The target is a histidine phosphatase family protein from Nocardioidaceae.

Target sequence: MTLFLVRHGRPLVDPTRPAAEWELDPTAYDDVWALRVSGRLPELAAWFCSPEPKATQTAQLLTDAGVGILDELREQERDTGWHADFEDCVRRAFADPDTAAAPGWEPIAATRDRLLPAVRRVLDVHGDQDVVLVGHGTAWTLLVAELTGRPPDLARWAEMAMPDVLVVP

Starting nanobody, numbered sequentially along the chain: QVQLQESGGGLVQAGGSLRLSCAASGYTISFNVMAWYRQAPGKEREFVAAINHDGGTKYADSVKGRFTISRDNAKNTVYLQMNSLKPEDTAVYYCAAWRLSRFGVNIYWGQGTQVTVSS

Predicted starting complex, target first:
């Protein structure tokens, strides 16, 4: 059993809606299709995704299998009106998990507390097959660190493409 | 770092016009979306207008038909032409810009420019 963590494709930016409601950009469909045909994803797997439209739409392009939607897979909650350097805020969030890194952001510990138990339950139920989760870069960086017992890999986070795949053996 | 600077605010009589400008400085970047918001005293900041890189626009219902957003991608500048101004348009107007990168979405805000519409 191998766990595959897929970051959604590029979203279509809509300043009238929260980022959590943004859809997959149609110009990103070819990039998602390239991932589908790349051989980087398992032929047979249990599929789940974040409820955010950009993630569900990415998952719909990646597989013909049924995809379960899990609310707990949503990204770290953030205020869409934030002014600060986003990258620096994310780095501070991981450095101090119990403290909000910016006004309107949830602490990364709160993200962990909803995300990790939900993923462990999925792995327990589907322990005899590969699992693919379609979601978000910060959530996946956190999840890999928690599942492996290693520090968050912020270098990999900074390199992560849209879409991208992290593999947890 | 990127800074957004608004200009063109001021005092105007009802029925008059103003043109706001917002220019990015300190770093040349192509933005996915540029937008205007406004905040009247005692009220929450509200969306006014947005324009994407390809020229697609969106307007709040309260300004539709009176305000026109435009951008000059070569200058990284967005404009808001405000016609038929009403006292309820009185607010601080903020420029905002979105840049999508591999890290995520960076949102940049200006300092704001006051628009006062007198009766």
């Amino acid at each position: 059993m191998t766990l595959f963590l897929v970051r959604h494709g590029r979203p279509l930016v809509d300043p009238t809606r929260p980022a959590a409601e943004w859809e997959l950009d149609p110009t990103a469909y070819d990039d998602v299709w390239a991932l589908r045909v790349s051989g980087r994803l398992p032929e047979l797997a249990a599929w789940f995704c974040s409820p955010e439209p950009k993630a569900t739409q990415t998952a719909q392009l990646l597989t013909d299998a049924g995809v379960g939607i899990l609310d707990e897979l949503r990204e770290q909650e953030r205020d869409t009106g934030w002014h600060a350097d986003f990258e620096d805020c994310v780095r501070r969030a991981f450095a101090d998990p119990d403290t909000a890194a910016a006004p309107g952001w949830e602490p990364i510990a709160a993200t962990r507390d909803r995300l990790l138990p939900a993923v462990r339950r999925v792995l327990d139920v589907h322990g005899d097959q590969d699992v693919v989760l379609v979601g978000h870069g910060t959530a996946w960086t956190l999840l890999v660190a928690e599942l492996t017992g290693r520090p968050p890999d912020l270098a990999r986070w900074a390199e992560m493409a849209m879409p991208d795949v992290l593999v947890v053996p | 770092q990127v800074q957004l600077q608004e200009s063109g605010g001021g005092l105007v009589q009802a029925g008059g016009s103003l043109r706001l400008s917002c220019a990015a400085s300190g770093y040349t970047i192509s933005f996915n979306v540029m937008a205007w918001y406004r905040q009247a005293p005692g009220k929450e900041r509200e969306f006014v207008a947005a324009i994407n890189h390809d020229g697609g626009t969106k307007y709040a219902d309260s300004v539709k038909g009176r305000f026109t957003i435009s951008r000059d991608n070569a200058k990284n500048t967005v404009y808001l032409q405000m016609n038929s101004l009403k006292p309820e348009d009185t607010a601080v107007y903020y420029c905002a810009a979105w840049r999508l990168s591999r890290f995520g979405v960076n949102i940049y805000w200006g300092q704001g420019t006051q628009v006062t519409v007198s009766s």

Every structure and binding outcome here is a computed prediction, and none has been measured.

## Round 1: N106F

The N106F variant is predicted to bind more weakly than the starting design, our first template. In the binder's CDR3, Asn106 only grazes target Phe86. With phenylalanine there, the nanobody cannot be placed reliably on the target, so the cause is unclear.

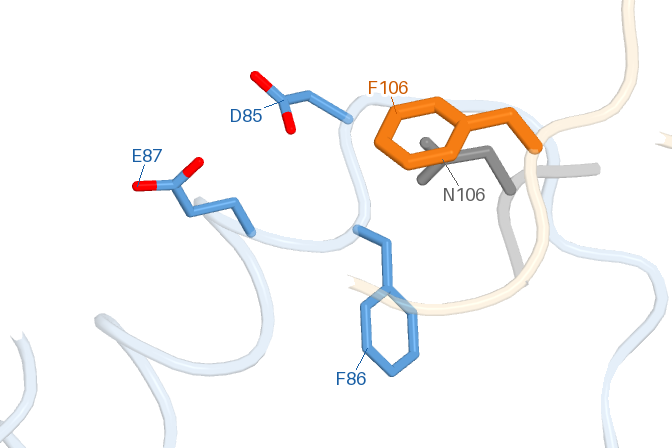
N106F beside target Asp85, Phe86 and Glu87, with the old side chain in gray, the new one in orange and target residues in blue. Each close-up shows one of several predicted models, with close polar atoms joined by dashes; the description keeps to bonds found in a majority of the models.

## Round 2: K58G

With K58G, binding is expected to weaken. Lys58 in CDR2 lightly touches target Asp14 and Thr16, and the glycine variant has no dependable binding pose. Losing a positive charge near an aspartate may matter, as may a looser backbone.

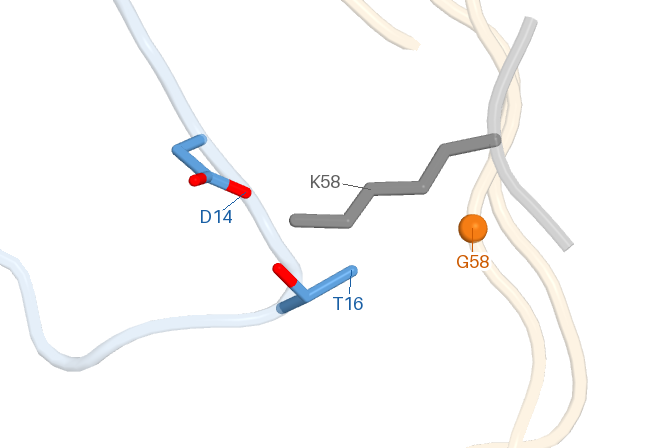
K58G with target Asp14 and Thr16.

## Round 3: N32M/S101G/F103Y

For predicted binding, N32M/S101G/F103Y is harmful. In the template, Asn32 brushes target Val13, Ser101 brushes target Met162, and Phe103 rests against target Glu87, Trp157 and Ala158. The variant yields no convincing complex, and the blame cannot be divided among its replacements.

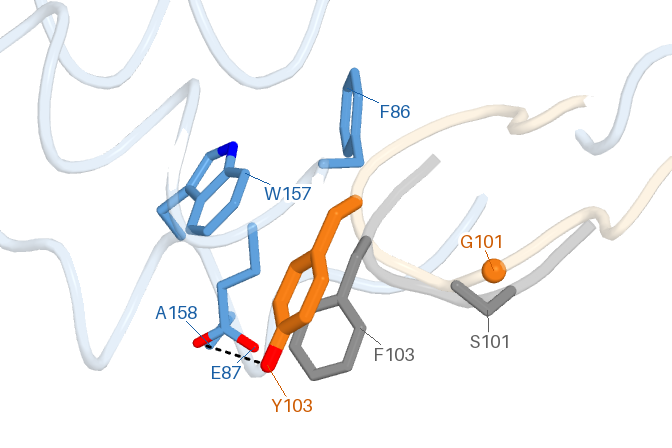
F103Y and S101G with target Phe86, Glu87, Trp157 and Ala158.

## Round 4: F103V

Checked in silico, F103V looks like a large upgrade. Valine keeps this CDR3 position against the target's helical Trp157 and Ala158 while letting go of Glu87. Binder Arg102 gains contact with target Met160, and binder Asn106 with target Ala84, although binder Leu100 loses target Met162.

Removing a rigid aromatic ring plausibly lets the loop settle more comfortably. This variant becomes the template.

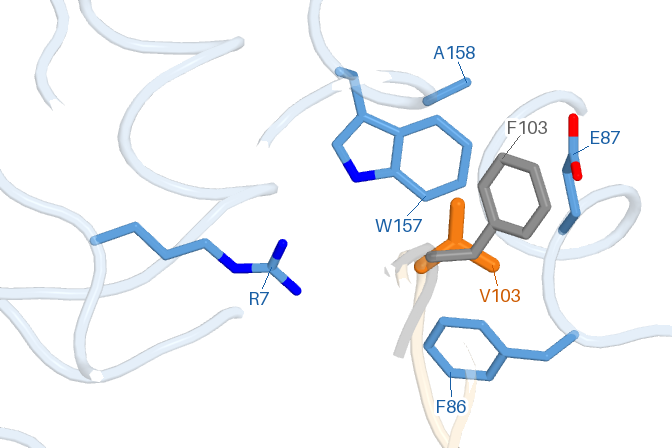
F103V with target Arg7, Phe86, Glu87, Trp157 and Ala158.

## Round 5: H53Y/R102P/N106Y

Carrying H53Y/R102P/N106Y, the binder is severely impaired in modelled binding. Its His53 has no consistent partner in the template, but Arg102 hydrogen-bonds to target Arg7 and the Glu159 backbone, and Asn106 to the backbone of target Ala84 and Phe86. The variant has no reliable pose. Disturbing those bonds is a possible cause, though no replacement is isolated.

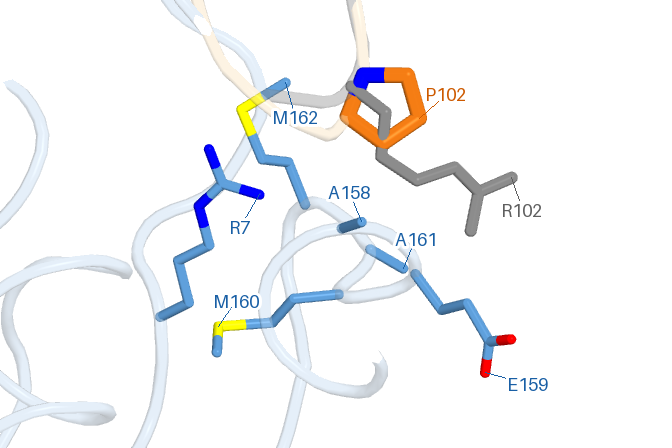
R102P with target Arg7 and Ala158 through Met162.

## Round 6: N32D

The N32D variant is predicted to be a stronger binder than the template. Asn32 in CDR1 lies against target Val13, whereas aspartate has no steady partner, so the benefit seems indirect.

Binder His53 gains a hydrogen bond to target Asp25, while binder Ala50 and Lys58 settle against target Pro15 and Asp14, respectively. That appears to outweigh losing the bond from binder Tyr37 to the target's Pro15 backbone and the contact of binder Tyr108 with target Ala84. N32D joins the template.

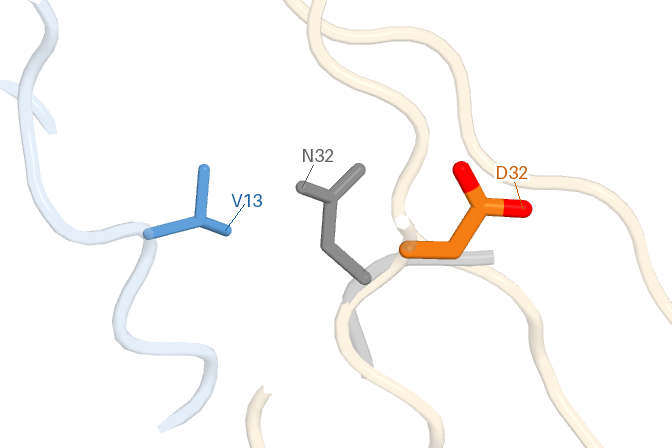
N32D with target Val13.

## Round 7: D54E/S101R/R102G

When D54E/S101R/R102G is applied, binding is expected to weaken sharply. Unlike Asp54, binder Glu54 reaches target Thr27, but it also brings a negative charge close to target Asp25. Arg101, like the serine, only skims target Met162. Gly102 keeps the backbone bond to target Arg7 but loses the arginine's hold on target Glu159.

Repulsion and lost contact could both contribute, despite new packing between binder Val103 and target Phe86.

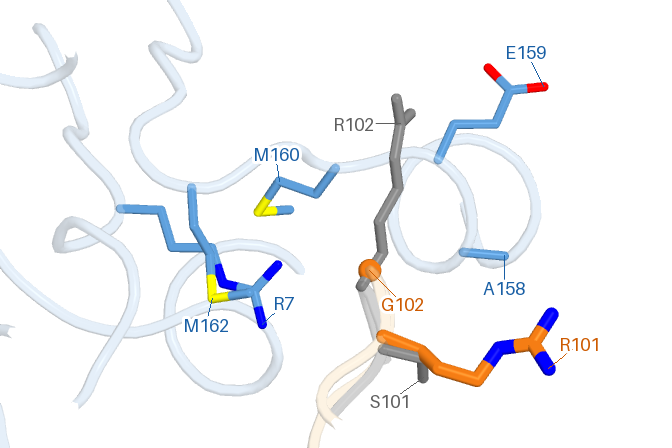
R102G and S101R with target Arg7, Glu159 and Met162.

## Round 8: G104S

G104S comes out as harmful to computed binding. Serine sits more fully against target Phe86 than glycine does, but binder Asn106 loses its hydrogen bond to that residue's backbone. Binder Lys58 also ends up near the like-charged target Arg17. Glycine may allow a CDR3 shape that serine disturbs.

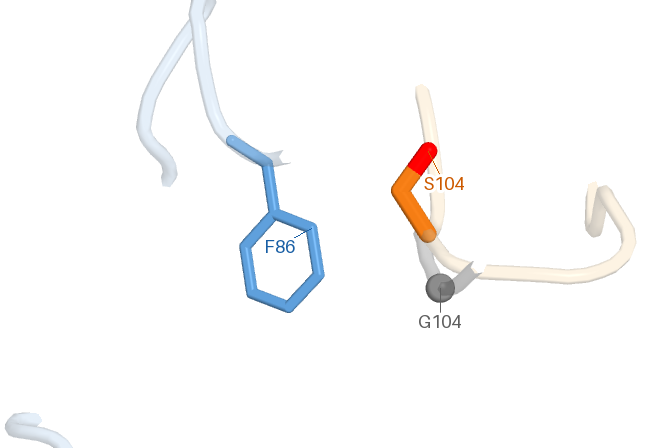
G104S with target Phe86.

## Round 9: K58H/V105I/N106R

In silico, K58H/V105I/N106R looks like a major downgrade. Binder His58 still meets target Asp14 and Thr16 but lacks lysine's salt bridge to Asp14. Arg106 loses asparagine's bond to the target's Phe86 backbone. Ile105 keeps valine's contact with target Trp22 and adds Val13 and Trp82, yet the extra packing apparently cannot make up for the polar losses.

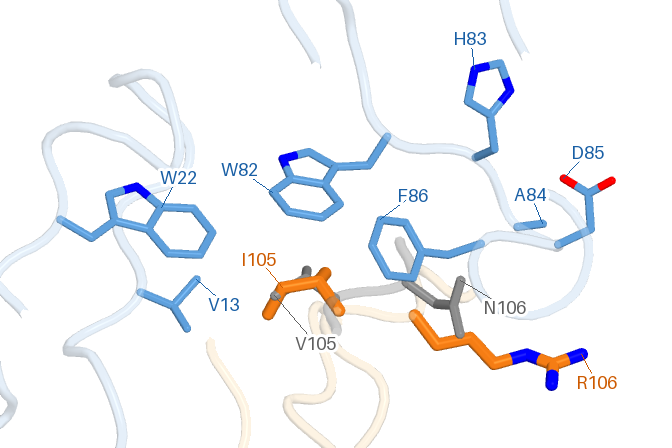
V105I and N106R with target Val13, Trp22 and Trp82 through Phe86.

## Round 10: W98F/R102P/V103I

With W98F/R102P/V103I, the binder's predicted affinity is greatly impaired. Phe98 trades target Trp22 for Trp82, and Ile103 keeps valine's partners. Pro102 retains the bond to target Arg7 and still touches target Glu159, but no longer bonds to its backbone. Binder Asn106 also loses its bond to target Phe86. The missing hydrogen bonds are plausible culprits, though the replacements cannot be judged separately.

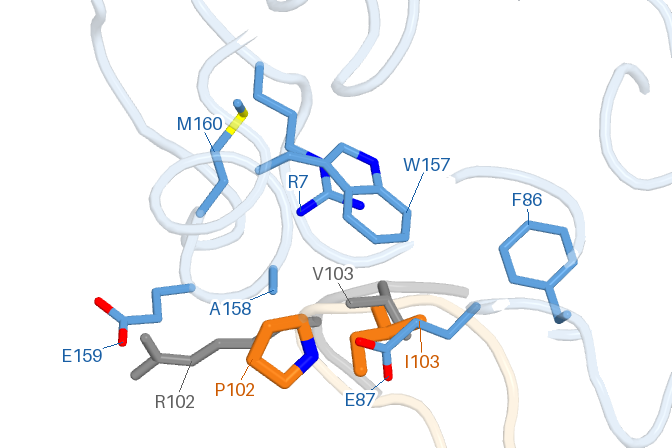
R102P and V103I with target Arg7, Glu87 and Trp157 through Met160.

## Round 11: I29G/W98F/I107V

The I29G/W98F/I107V variant is modelled as a stronger binder. Trp98 lies against target Val13, Pro15 and Trp22, whereas Phe98 meets target Pro15 and Trp82. Val107 also rests on Trp82, where isoleucine only grazed target His83. Position 29 makes no steady contact either way.

Elsewhere, binder Asp32 picks up target Val13, while binder Ala50 loses target Pro15 and binder Asn106 loses its bond to target Phe86. Gathering around the broad ring of Trp82 may explain the gain, but the credit belongs to the set, and all three enter the template.

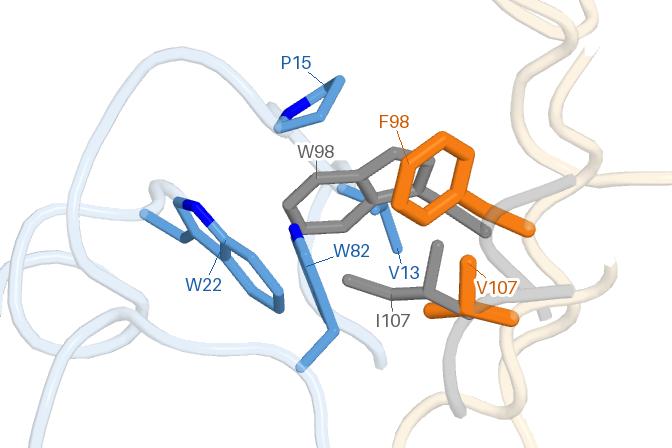
W98F and I107V with target Val13, Pro15, Trp22 and Trp82.

## Round 12: V107Y

Applying V107Y is predicted to weaken binding. Both side chains lean on target Trp82, so the contacts do not explain the drop. The larger ring finds no additional partner.

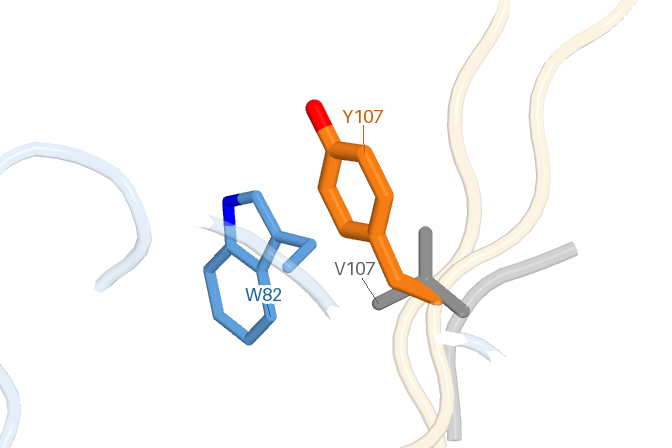
V107Y with target Trp82.

## Round 13: N52D

For modelled binding, N52D is detrimental. This CDR2 position just brushes target Leu12 in either form, but binder Asp32 loses target Val13. The added negative charge may shift the neighbouring loops.

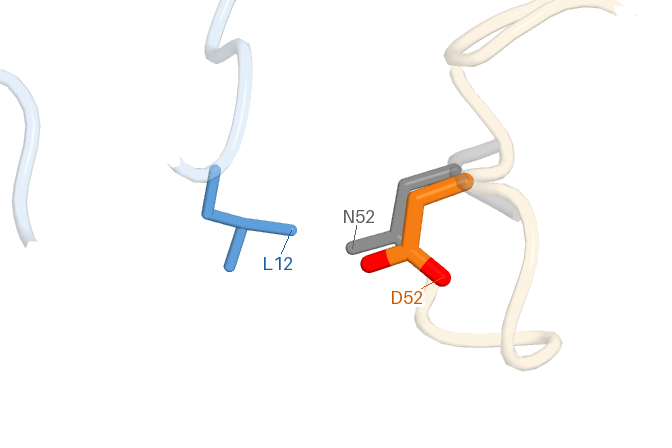
N52D with target Leu12.

## Round 14: V33I

By computation, V33I looks like a steep downgrade. Both residues sit against target Val13 and Pro15. Binder Tyr37 regains its bond to the Pro15 backbone, but binder Asp32 loses Val13 and binder His53 loses its bond to target Asp25. In a snug site, one extra carbon may be enough to displace the neighbours.

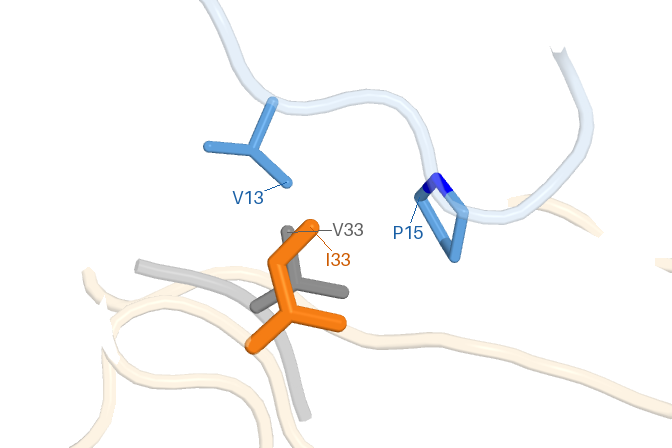
V33I with target Val13 and Pro15.

## Round 15: R102A

Carrying R102A, the binder is impaired in predicted binding. Alanine preserves the backbone bond to target Arg7, but gives up the packing against target Glu159 and Ala161 and the hydrogen bond to the Glu159 backbone. As a lone replacement, it suggests that the long arginine side chain contributes in its own right.

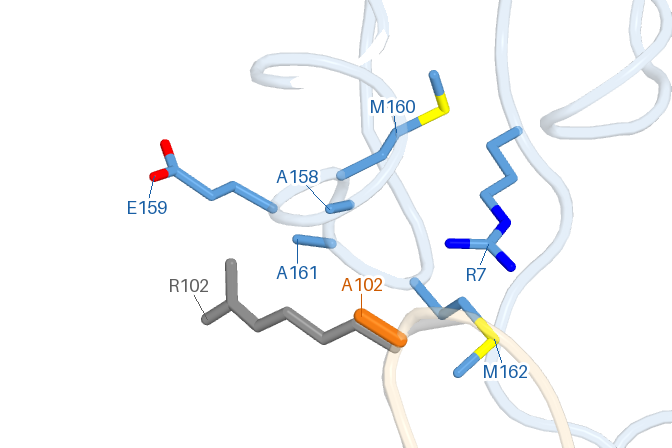
R102A with target Arg7 and Ala158 through Met162.

## Round 16: L100Y

The L100Y variant is predicted to be a far weaker binder. Leu100 nestles among target Arg10, Pro11, Val13 and Met162. Tyrosine keeps the last three and exchanges Arg10 for target Trp22. Its flat ring and polar hydroxyl probably suit this spot less well than leucine's compact hydrocarbon.

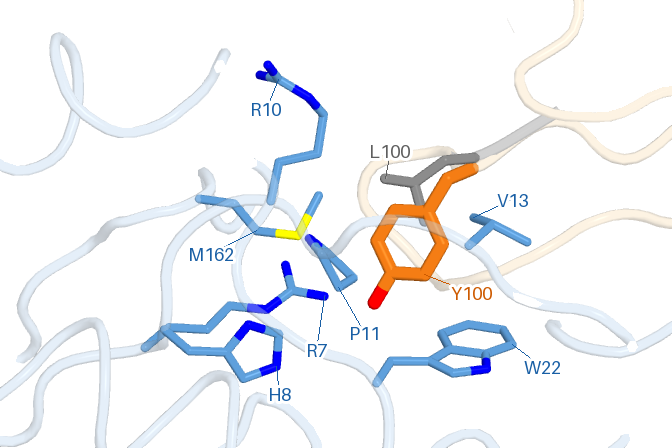
L100Y with target Arg10, Pro11, Val13, Trp22 and Met162.

## Round 17: V103R

With V103R, binding is expected to stay about the same. Arginine keeps valine's contacts with target Trp157 and Ala158, adding salt bridges to target Glu87 and Glu159 and a bond to the Ala158 backbone. Binder Arg102 also gains target Met160. The cost of ordering and desolvating a long, charged side chain may cancel these gains, and the template keeps valine.

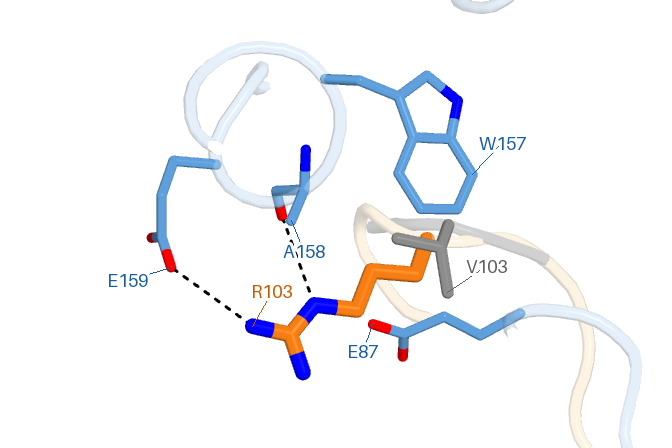
V103R with target Glu87, Trp157, Ala158 and Glu159.

## What this target wants

The best design in the series carries I29G/N32D/W98F/F103V/I107V and is predicted to bind far better than the start.

Final sequence: QVQLQESGGGLVQAGGSLRLSCAASGYTGSFDVMAWYRQAPGKEREFVAAINHDGGTKYADSVKGRFTISRDNAKNTVYLQMNSLKPEDTAVYYCAAFRLSRVGVNVYWGQGTQVTVSS

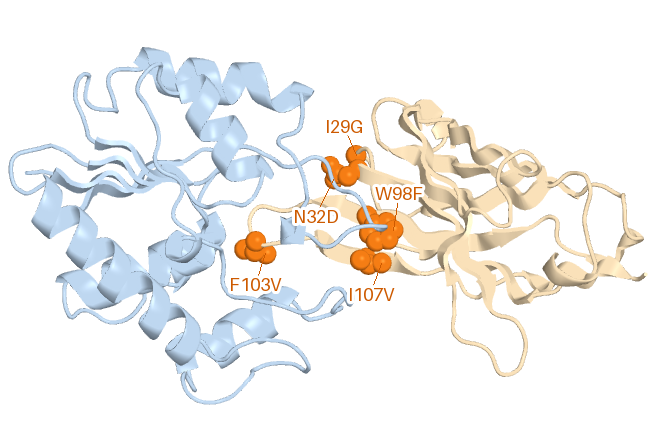
The final complex, with the target in pale blue, the binder in pale orange and side chains that differ from the start as orange spheres.

The predictions favor a largely hydrophobic CDR3. Binder Leu100 sits between the target's Arg10–Val13 loop and Met162, while binder Phe98, Val105 and Val107 gather around target Trp82. Beside target Trp157 and Ala158, position 103 does much better with valine than phenylalanine, and flexible arginine is tolerated. At 102, arginine is favored for its hold on target Glu159.

Outside CDR3, the favored design has a small valine at 33 against target Val13 and Pro15, aspartate at 32, and framework Phe47 on target Thr16. Binder His53 hydrogen-bonds to target Asp25, and binder Lys58 forms a salt bridge with target Asp14.

The predictions discourage extra bulk at binder positions 33 and 104, the aromatic replacements tried at 100, 106 and 107, a negative charge at 52, and trimming Lys58 or Arg102. They also favor judging a replacement by the whole interface, since a local gain in contact can come with a lost hydrogen bond elsewhere.